# Refining a Nanobody Against a Eubacteriales RNA-Binding Protein

The starting design is a 115-residue nanobody that sits across the strands and neighbouring loops of an RNA-binding protein from Eubacteriales. All structures and outcomes here are model predictions, untested by experiment.

Target sequence: MAKIIDLKILPEYFSPVEKGVKKFEIRYNDRDYAVGDMLILREYDGECYTGRRVAVKITYIFNGGTYGVSDGYVILSIEKIKRRDRNVKKNN

Starting nanobody: QVQLQESGGGLVQAGGSLRLSCAASGSALSFLFTTWYRQAPGKQREWVATMTHSGDIDYASSVEGRFTLSRDNAKNTVYLQMNSLKPEDTAVYYCNLYDVFEDYWGQGTQVTVSS

This is the structural model for those sequences.
Amino acid sequence: MAKIIDLKILPEYFSPVEKGVKKFEIRYNDRDYAVGDMLILREYDGECYTGRRVAVKITYIFNGGTYGVSDGYVILSIEKIKRRDRNVKKNN
Amino acid sequence: QVQLQESGGGLVQAGGSLRLSCAASGSALSFLFTTWYRQAPGKQREWVATMTHSGDIDYASSVEGRFTLSRDNAKNTVYLQMNSLKPEDTAVYYCNLYDVFEDYWGQGTQVTVSS
């Protein structure tokens, strides 16, 4: 069963994910990540959520403990989830 | 399609209280993230508080201890209880509801705190 997991992401890393350039996340595995899980990456500057967010799906998991990745960490391959293209309202 | 209605704003003296409501239709709040933002004239929009779909809550440091976020799933409504209000809390407050696919904003409700 696919989970929805919200995570903080620093602005430095948020922008490349939003642009589709950064296609991975390195995380300590305290959330029992699984392929097919969805992440909402919420931009957090260390004090506040900025209001920006991007949704991604986990497509592959590399478990740490080898290749210089610490035990307990995972590298998550991620694919951006396209938002529905809806004209919700959007007037100023 | 999710629709939302904000209410509860108004004019209050410093030290007073207000309760803002964000009532949703079209989807249950237990499937949505709820975030309150506020924006004063000439300032950038500021995050106030978030409730995750699972009910976890986080507050901006400027309001922690004074504001309380709660949810009534039966009424499909999120509440922002604002106590010990200060003039610097004066702003338009916006309710934002979202999930993985969609993002919904209210039109905003004015809160004015007089000294």

Residues are numbered sequentially along each chain, not by an antibody scheme.

The binder's CDR3 supplies much of the interface. Its Y98 lies against target I40 and R53, V100 covers target I4, I40 and I81, and F101 pairs its backbone with that of target R84. Binder E102 and D103 form salt bridges with target arginines. In CDR1, F33 rests on target D6 and I40, while framework residues Y37 and W47 meet the target loop from C48 to G51.

Each step mutates the incumbent, the best design so far, and is judged against it.

## Step 1: D58R and Y98E

Think of D58R with Y98E as a large downgrade to predicted binding. The variant cannot be placed reliably on the target. Binder D58 only grazed the surface, whereas Y98 leaned on target I40 and R53 and hydrogen-bonded to R42. Losing that ring is the likelier cause, though neither mutation is tested alone.

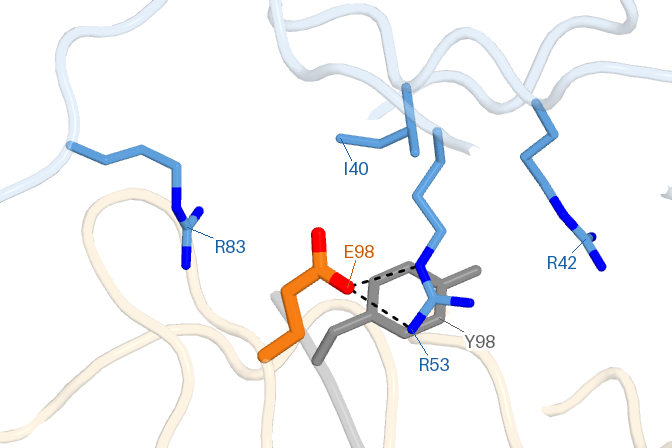
Y98E near target I40, R42, R53 and R83, with the old side chain gray, the new one orange and target residues blue. Throughout, dashed lines are the polar contacts of just the one model drawn; some don't hold up in repeat predictions, and the text doesn't count them.

## Step 2: F33L, Y98L and D99F

According to the prediction, the F33L/Y98L/D99F variant binds about as well as the incumbent, which stays. In a shifted pose, binder L33 meets target I40, R42 and R53, L98 retains target R53, and F99 finds no steady partner. Binder L32 moves onto target I4, M38 and I40, so redistributed hydrophobic packing may compensate for the lost rings.

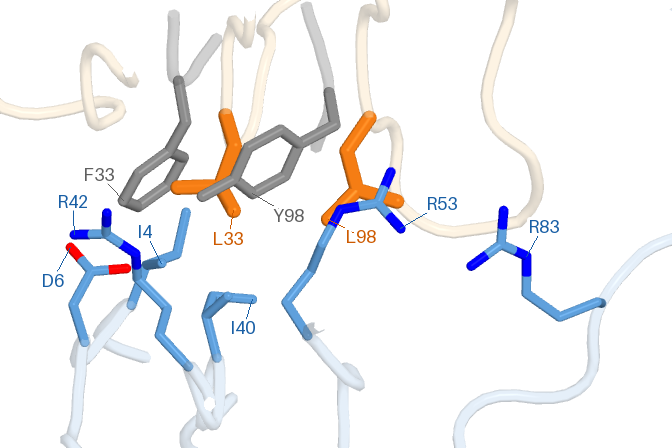
F33L and Y98L with target I4, D6, I40, R42, R53 and R83.

## Step 3: D58V, Y98Q and E102Q

In mutant D58V/Y98Q/E102Q, predicted binding is greatly diminished. No dependable pose emerges. The glutamines remove both the binder ring that covered target I40 and the charge that paired with target R84 and R86; either loss could matter.

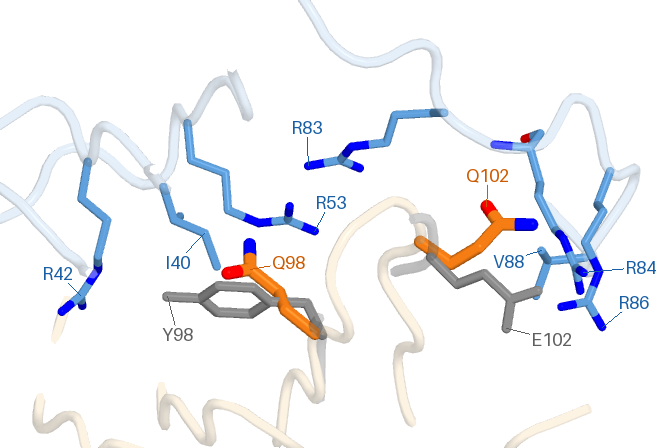
E102Q and Y98Q, laid onto the incumbent's pose, near target I40, R42, R53, R84 and R86.

## Step 4: F33N

Within the binder, F33N sharply decreases predicted affinity. This mutation alone leaves the nanobody without a convincing pose. Small, polar asparagine presumably cannot replace the broad surface that phenylalanine laid over target D6 and I40.

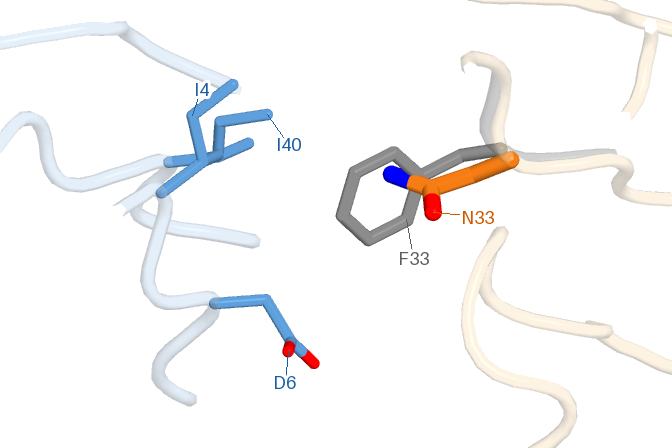
F33N, laid onto the incumbent's pose, beside target I4, D6 and I40.

## Step 5: Y98F, D99N and E102D

The computed outcome of Y98F, D99N and E102D is a more stable complex, and all three are carried forward. Binder F98 trades a hydrogen bond to target R42 for packing against it, still covering I40 and R53. Binder N99 makes only glancing contact, and the shorter D102 keeps the salt bridge to target R84 but loses R86. These contacts do not clearly explain the gain.

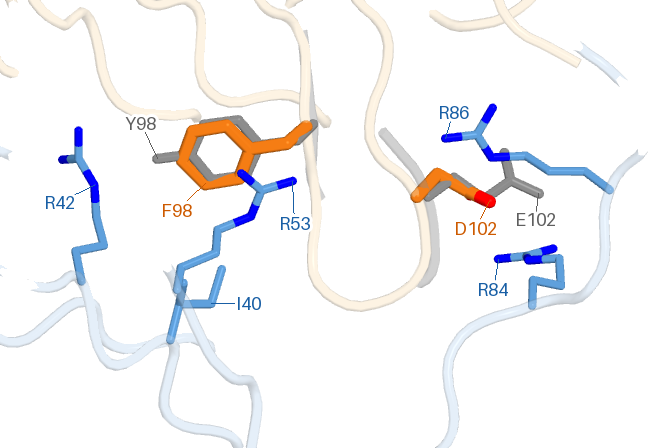
Y98F and E102D with target I40, R42, R53, R84 and R86.

## Step 6: F98S, F101Y and D103E

F98S, F101Y and D103E are predicted to render the nanobody far less potent at binding. Binder S98 hydrogen-bonds to target R42 but gives up the ring's packing, and Y101 loses the backbone bond to target R84. Binder E103 still pairs with target R53. The pose shifts and binder F33 also leaves target I40, suggesting that uncovering this hydrophobic residue is costly.

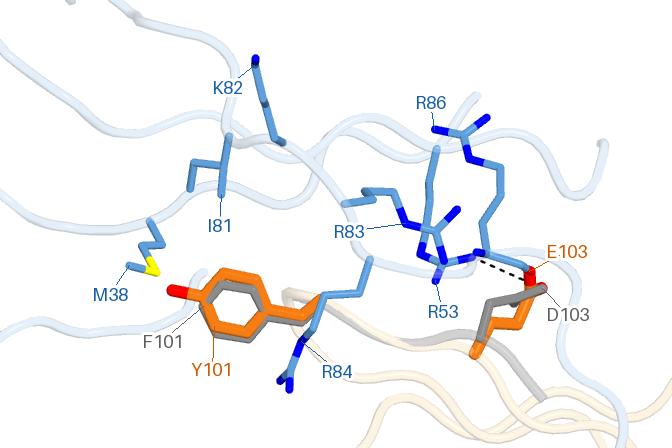
F101Y and D103E with target M38, R53, I81, R83 and R84.

## Step 7: L29V and F98Y

Think of L29V with F98Y as a downgrade to modelled binding. Binder position 29 has no lasting contact in either form. The restored tyrosine rests on target I40 and R53 but makes no hydrogen bond to the target, and binder V100 loses target I4 and I40. That lost packing may account for the decline.

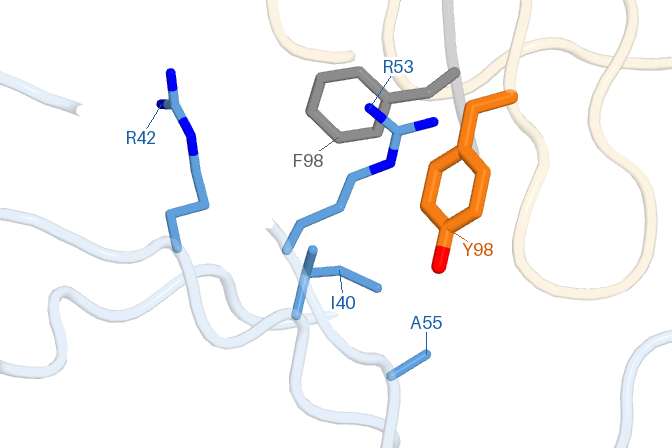
F98Y among target I40, R42, R53 and A55.

## Step 8: T52I

According to the prediction, the T52I variant binds worse than the incumbent. This CDR2 residue only brushes target D6 as threonine, and D6 and R42 as isoleucine. The pose shifts, adding binder backbone bonds to target R83 but separating binder T50 from target R42 and binder V100 from target I40. In this setting, the losses apparently outweigh the gains.

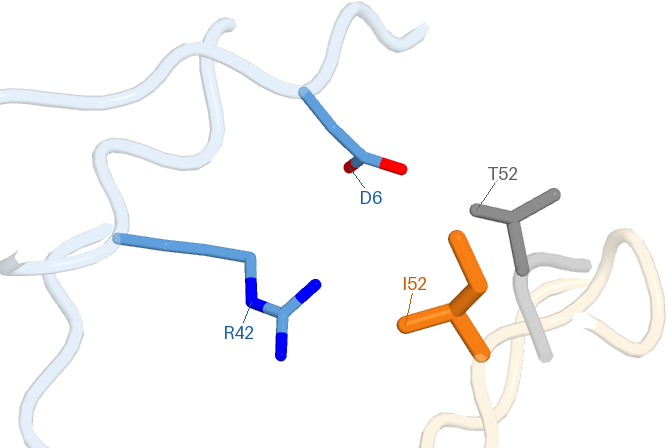
T52I beside target D6 and R42.

## Step 9: V100P

In mutant V100P, predicted binding is enhanced, making it the incumbent. Proline keeps valine's contacts with target I4, M38 and I40, though not I81. The binder backbone at 99, 100 and 102 now hydrogen-bonds to target R83, and binder F101 reaches target M38. Because proline restricts backbone rotation, it may hold CDR3 in a shape suited to this surface.

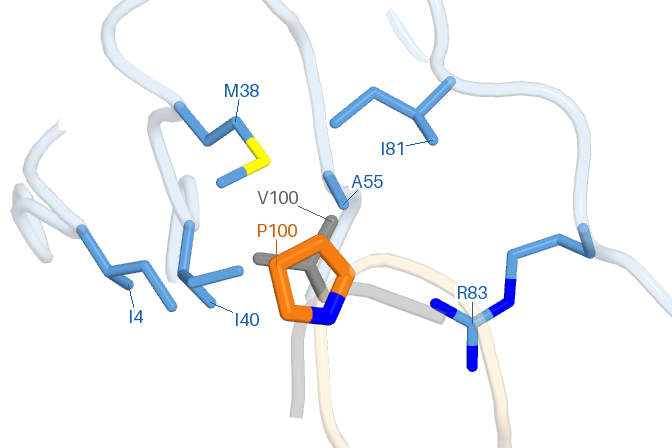
V100P with target I4, M38, I40, I81 and R83.

## Step 10: F33E

Within the binder, F33E greatly decreases computed affinity. Glutamate gains a salt bridge to target R42, but sacrifices the ring's packing and brings negative charge close to target D6. Binder P100 also loses target I40. One new ion pair seems unable to repay the repulsion and lost hydrophobic cover.

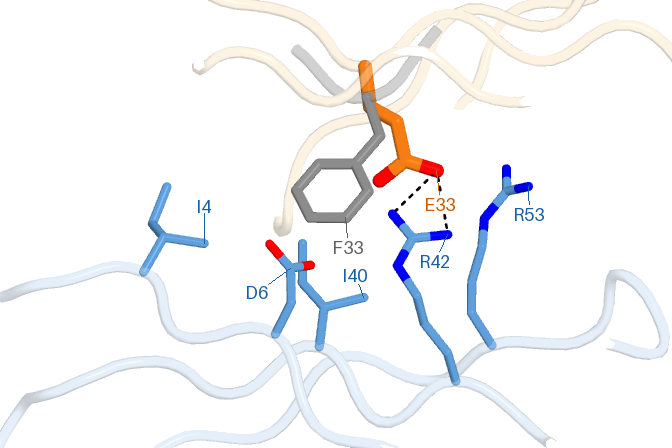
F33E with target I4, D6, I40, R42 and R53.

## Step 11: P100W

The modelled outcome of P100W is a strongly destabilized complex. Tryptophan touches target M38 and I81 but loses I4, I40 and the backbone bond to R83, while binder F101 comes off target M38. The bulky ring probably fits poorly, and any shaping of the loop by proline is gone.

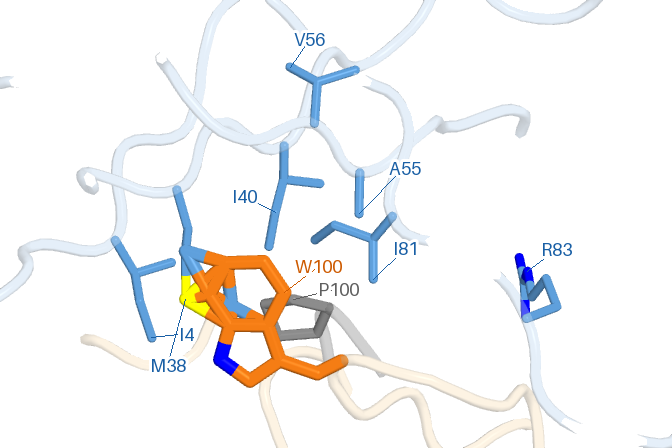
P100W with target I4, M38, I40, I81 and R83.

## Step 12: F101Y and Y104F

F101Y and Y104F are expected to leave the nanobody about equally potent at binding, and neither is kept. Binder Y101 preserves the packing against target M38 and I81 and the backbone bond to R84, so its hydroxyl appears tolerated. Binder Y104 had only a faint contact with target V88 to lose.

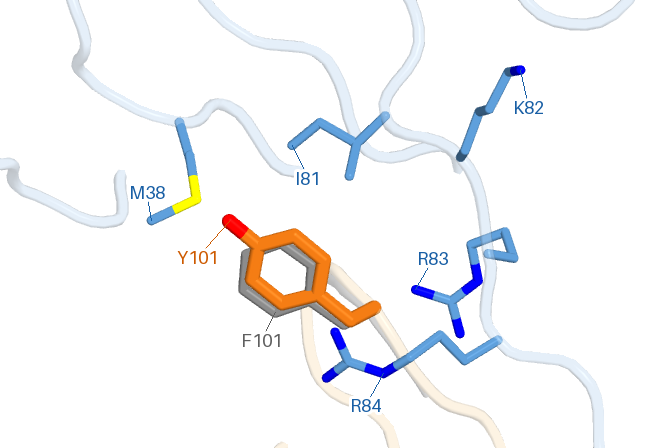
F101Y beside target M38, I81, K82, R83 and R84.

## Step 13: L32Y and H53L

Think of L32Y with H53L as an upgrade to predicted binding; both join the incumbent. Binder position 32 has no steady contact before or after. In CDR2, L53 gives up histidine's hydrogen bond to the backbone of target I4 but stays packed against that residue. Leucine may suit this nonpolar neighbour better, although an indirect effect of binder Y32 remains possible.

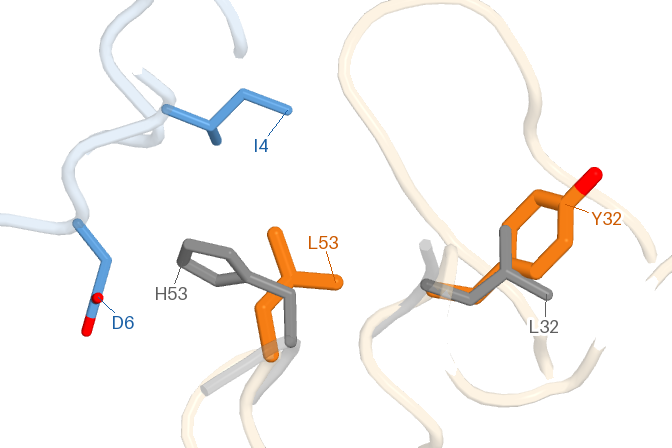
H53L and L32Y with target I4 and D6.

## Step 14: F98Y, P100A and Y104T

According to the prediction, the F98Y/P100A/Y104T variant binds far worse than the incumbent. Binder Y98 adds contact with target R83 and a hydrogen bond to the backbone of A55, while T104 stays at the binder's margin. Binder A100 bonds to target R83 through its backbone but lacks proline's packing on I4 and M38. Removing proline is a plausible, though unisolated, cause.

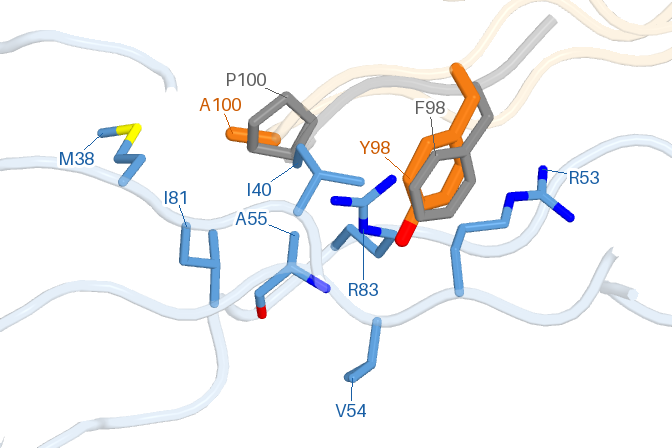
F98Y and P100A with target M38, I40, R53, A55 and R83.

## Step 15: L53E, N96D and F101Q

In mutant L53E/N96D/F101Q, modelled binding is severely diminished. The pose becomes too uncertain to read. Previously, binder L53 covered target I4, N96 hydrogen-bonded to target R53, and F101 covered target M38 and I81. Making two hydrophobic contact residues polar at once may be more than the interface can bear.

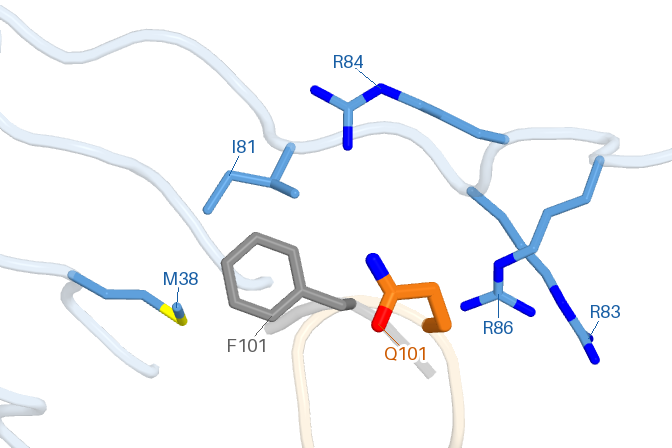
F101Q, laid onto the incumbent's pose, near target M38, I81, R83, R84 and R86.

## Step 16: F33Y, T52I and F98Y

Within the binder, F33Y, T52I and F98Y together increase predicted affinity and are carried forward. Binder Y33 keeps a ring on target D6 and I40, reaches R42 and hydrogen-bonds to D6. Binder I52 now settles against target D6 too. Binder Y98 adds hydrogen bonds to target R83 and the backbone of A55.

T52I lost ground alone, and F98Y appeared in losing combinations, so their value seems to depend on their surroundings. The gain belongs to the set.

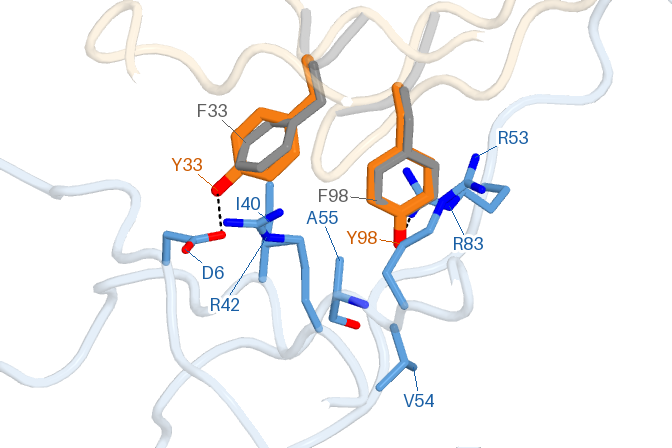
F98Y and F33Y with target D6, I40, R42, R53, A55 and R83.

## Step 17: L53I, Y98F and N99E

The computed outcome of L53I, Y98F and N99E is a much less stable complex. Binder I53 loses target I4, perhaps because isoleucine branches closer to the backbone than leucine. Binder F98 keeps its packing but forfeits the hydrogen bonds to target A55 and R83, while binder E99 retains its backbone bond to target R83. Either loss could contribute.

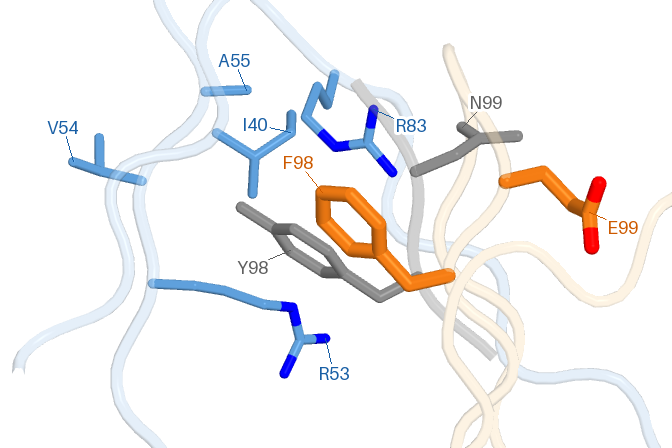
Y98F and N99E with target I40, R53, V54, A55 and R83.

## The final design

The best design is the incumbent from step 16, predicted to bind far better than the start. It carries L32Y, F33Y, T52I, H53L, D99N, V100P and E102D, with position 98 back to its original tyrosine.

Final nanobody: QVQLQESGGGLVQAGGSLRLSCAASGSALSFYYTTWYRQAPGKQREWVATMILSGDIDYASSVEGRFTLSRDNAKNTVYLQMNSLKPEDTAVYYCNLYNPFDDYWGQGTQVTVSS

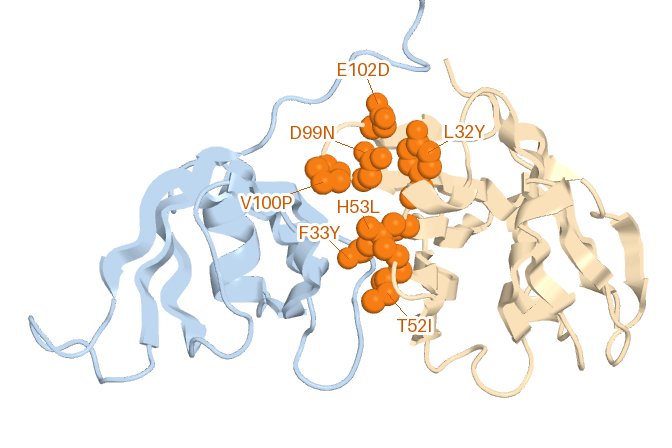
The final complex, with the target pale blue, the binder pale orange and side chains that differ from the start as orange spheres.

## What this target wants from a binder

The predictions favor covering the target's hydrophobic patch of I4, M38, I40 and I81 while offering polar partners to the charges around it. Binder positions 33 and 98 need substantial nonpolar surface: leucines are tolerated in one combination, and the best design uses tyrosines that also hydrogen-bond to the target. Proline is favored at binder position 100, an aromatic ring at 101 and, less certainly, leucine at 53.

Around this core, binder D58, D102 and D103 pair with target R42, R84 and R53 respectively, and the CDR3 backbone bonds to target R83 and R84. Framework Y37 and W47 hold the target loop around G51.

The predictions disfavor asparagine or glutamate at binder position 33 and tryptophan at 100. Combinations that put nonaromatic polar residues at 98 or 101, or alanine at 100, also fare badly. Although the site is rich in arginine, the models argue against adding acidic side chains at the expense of hydrophobic packing.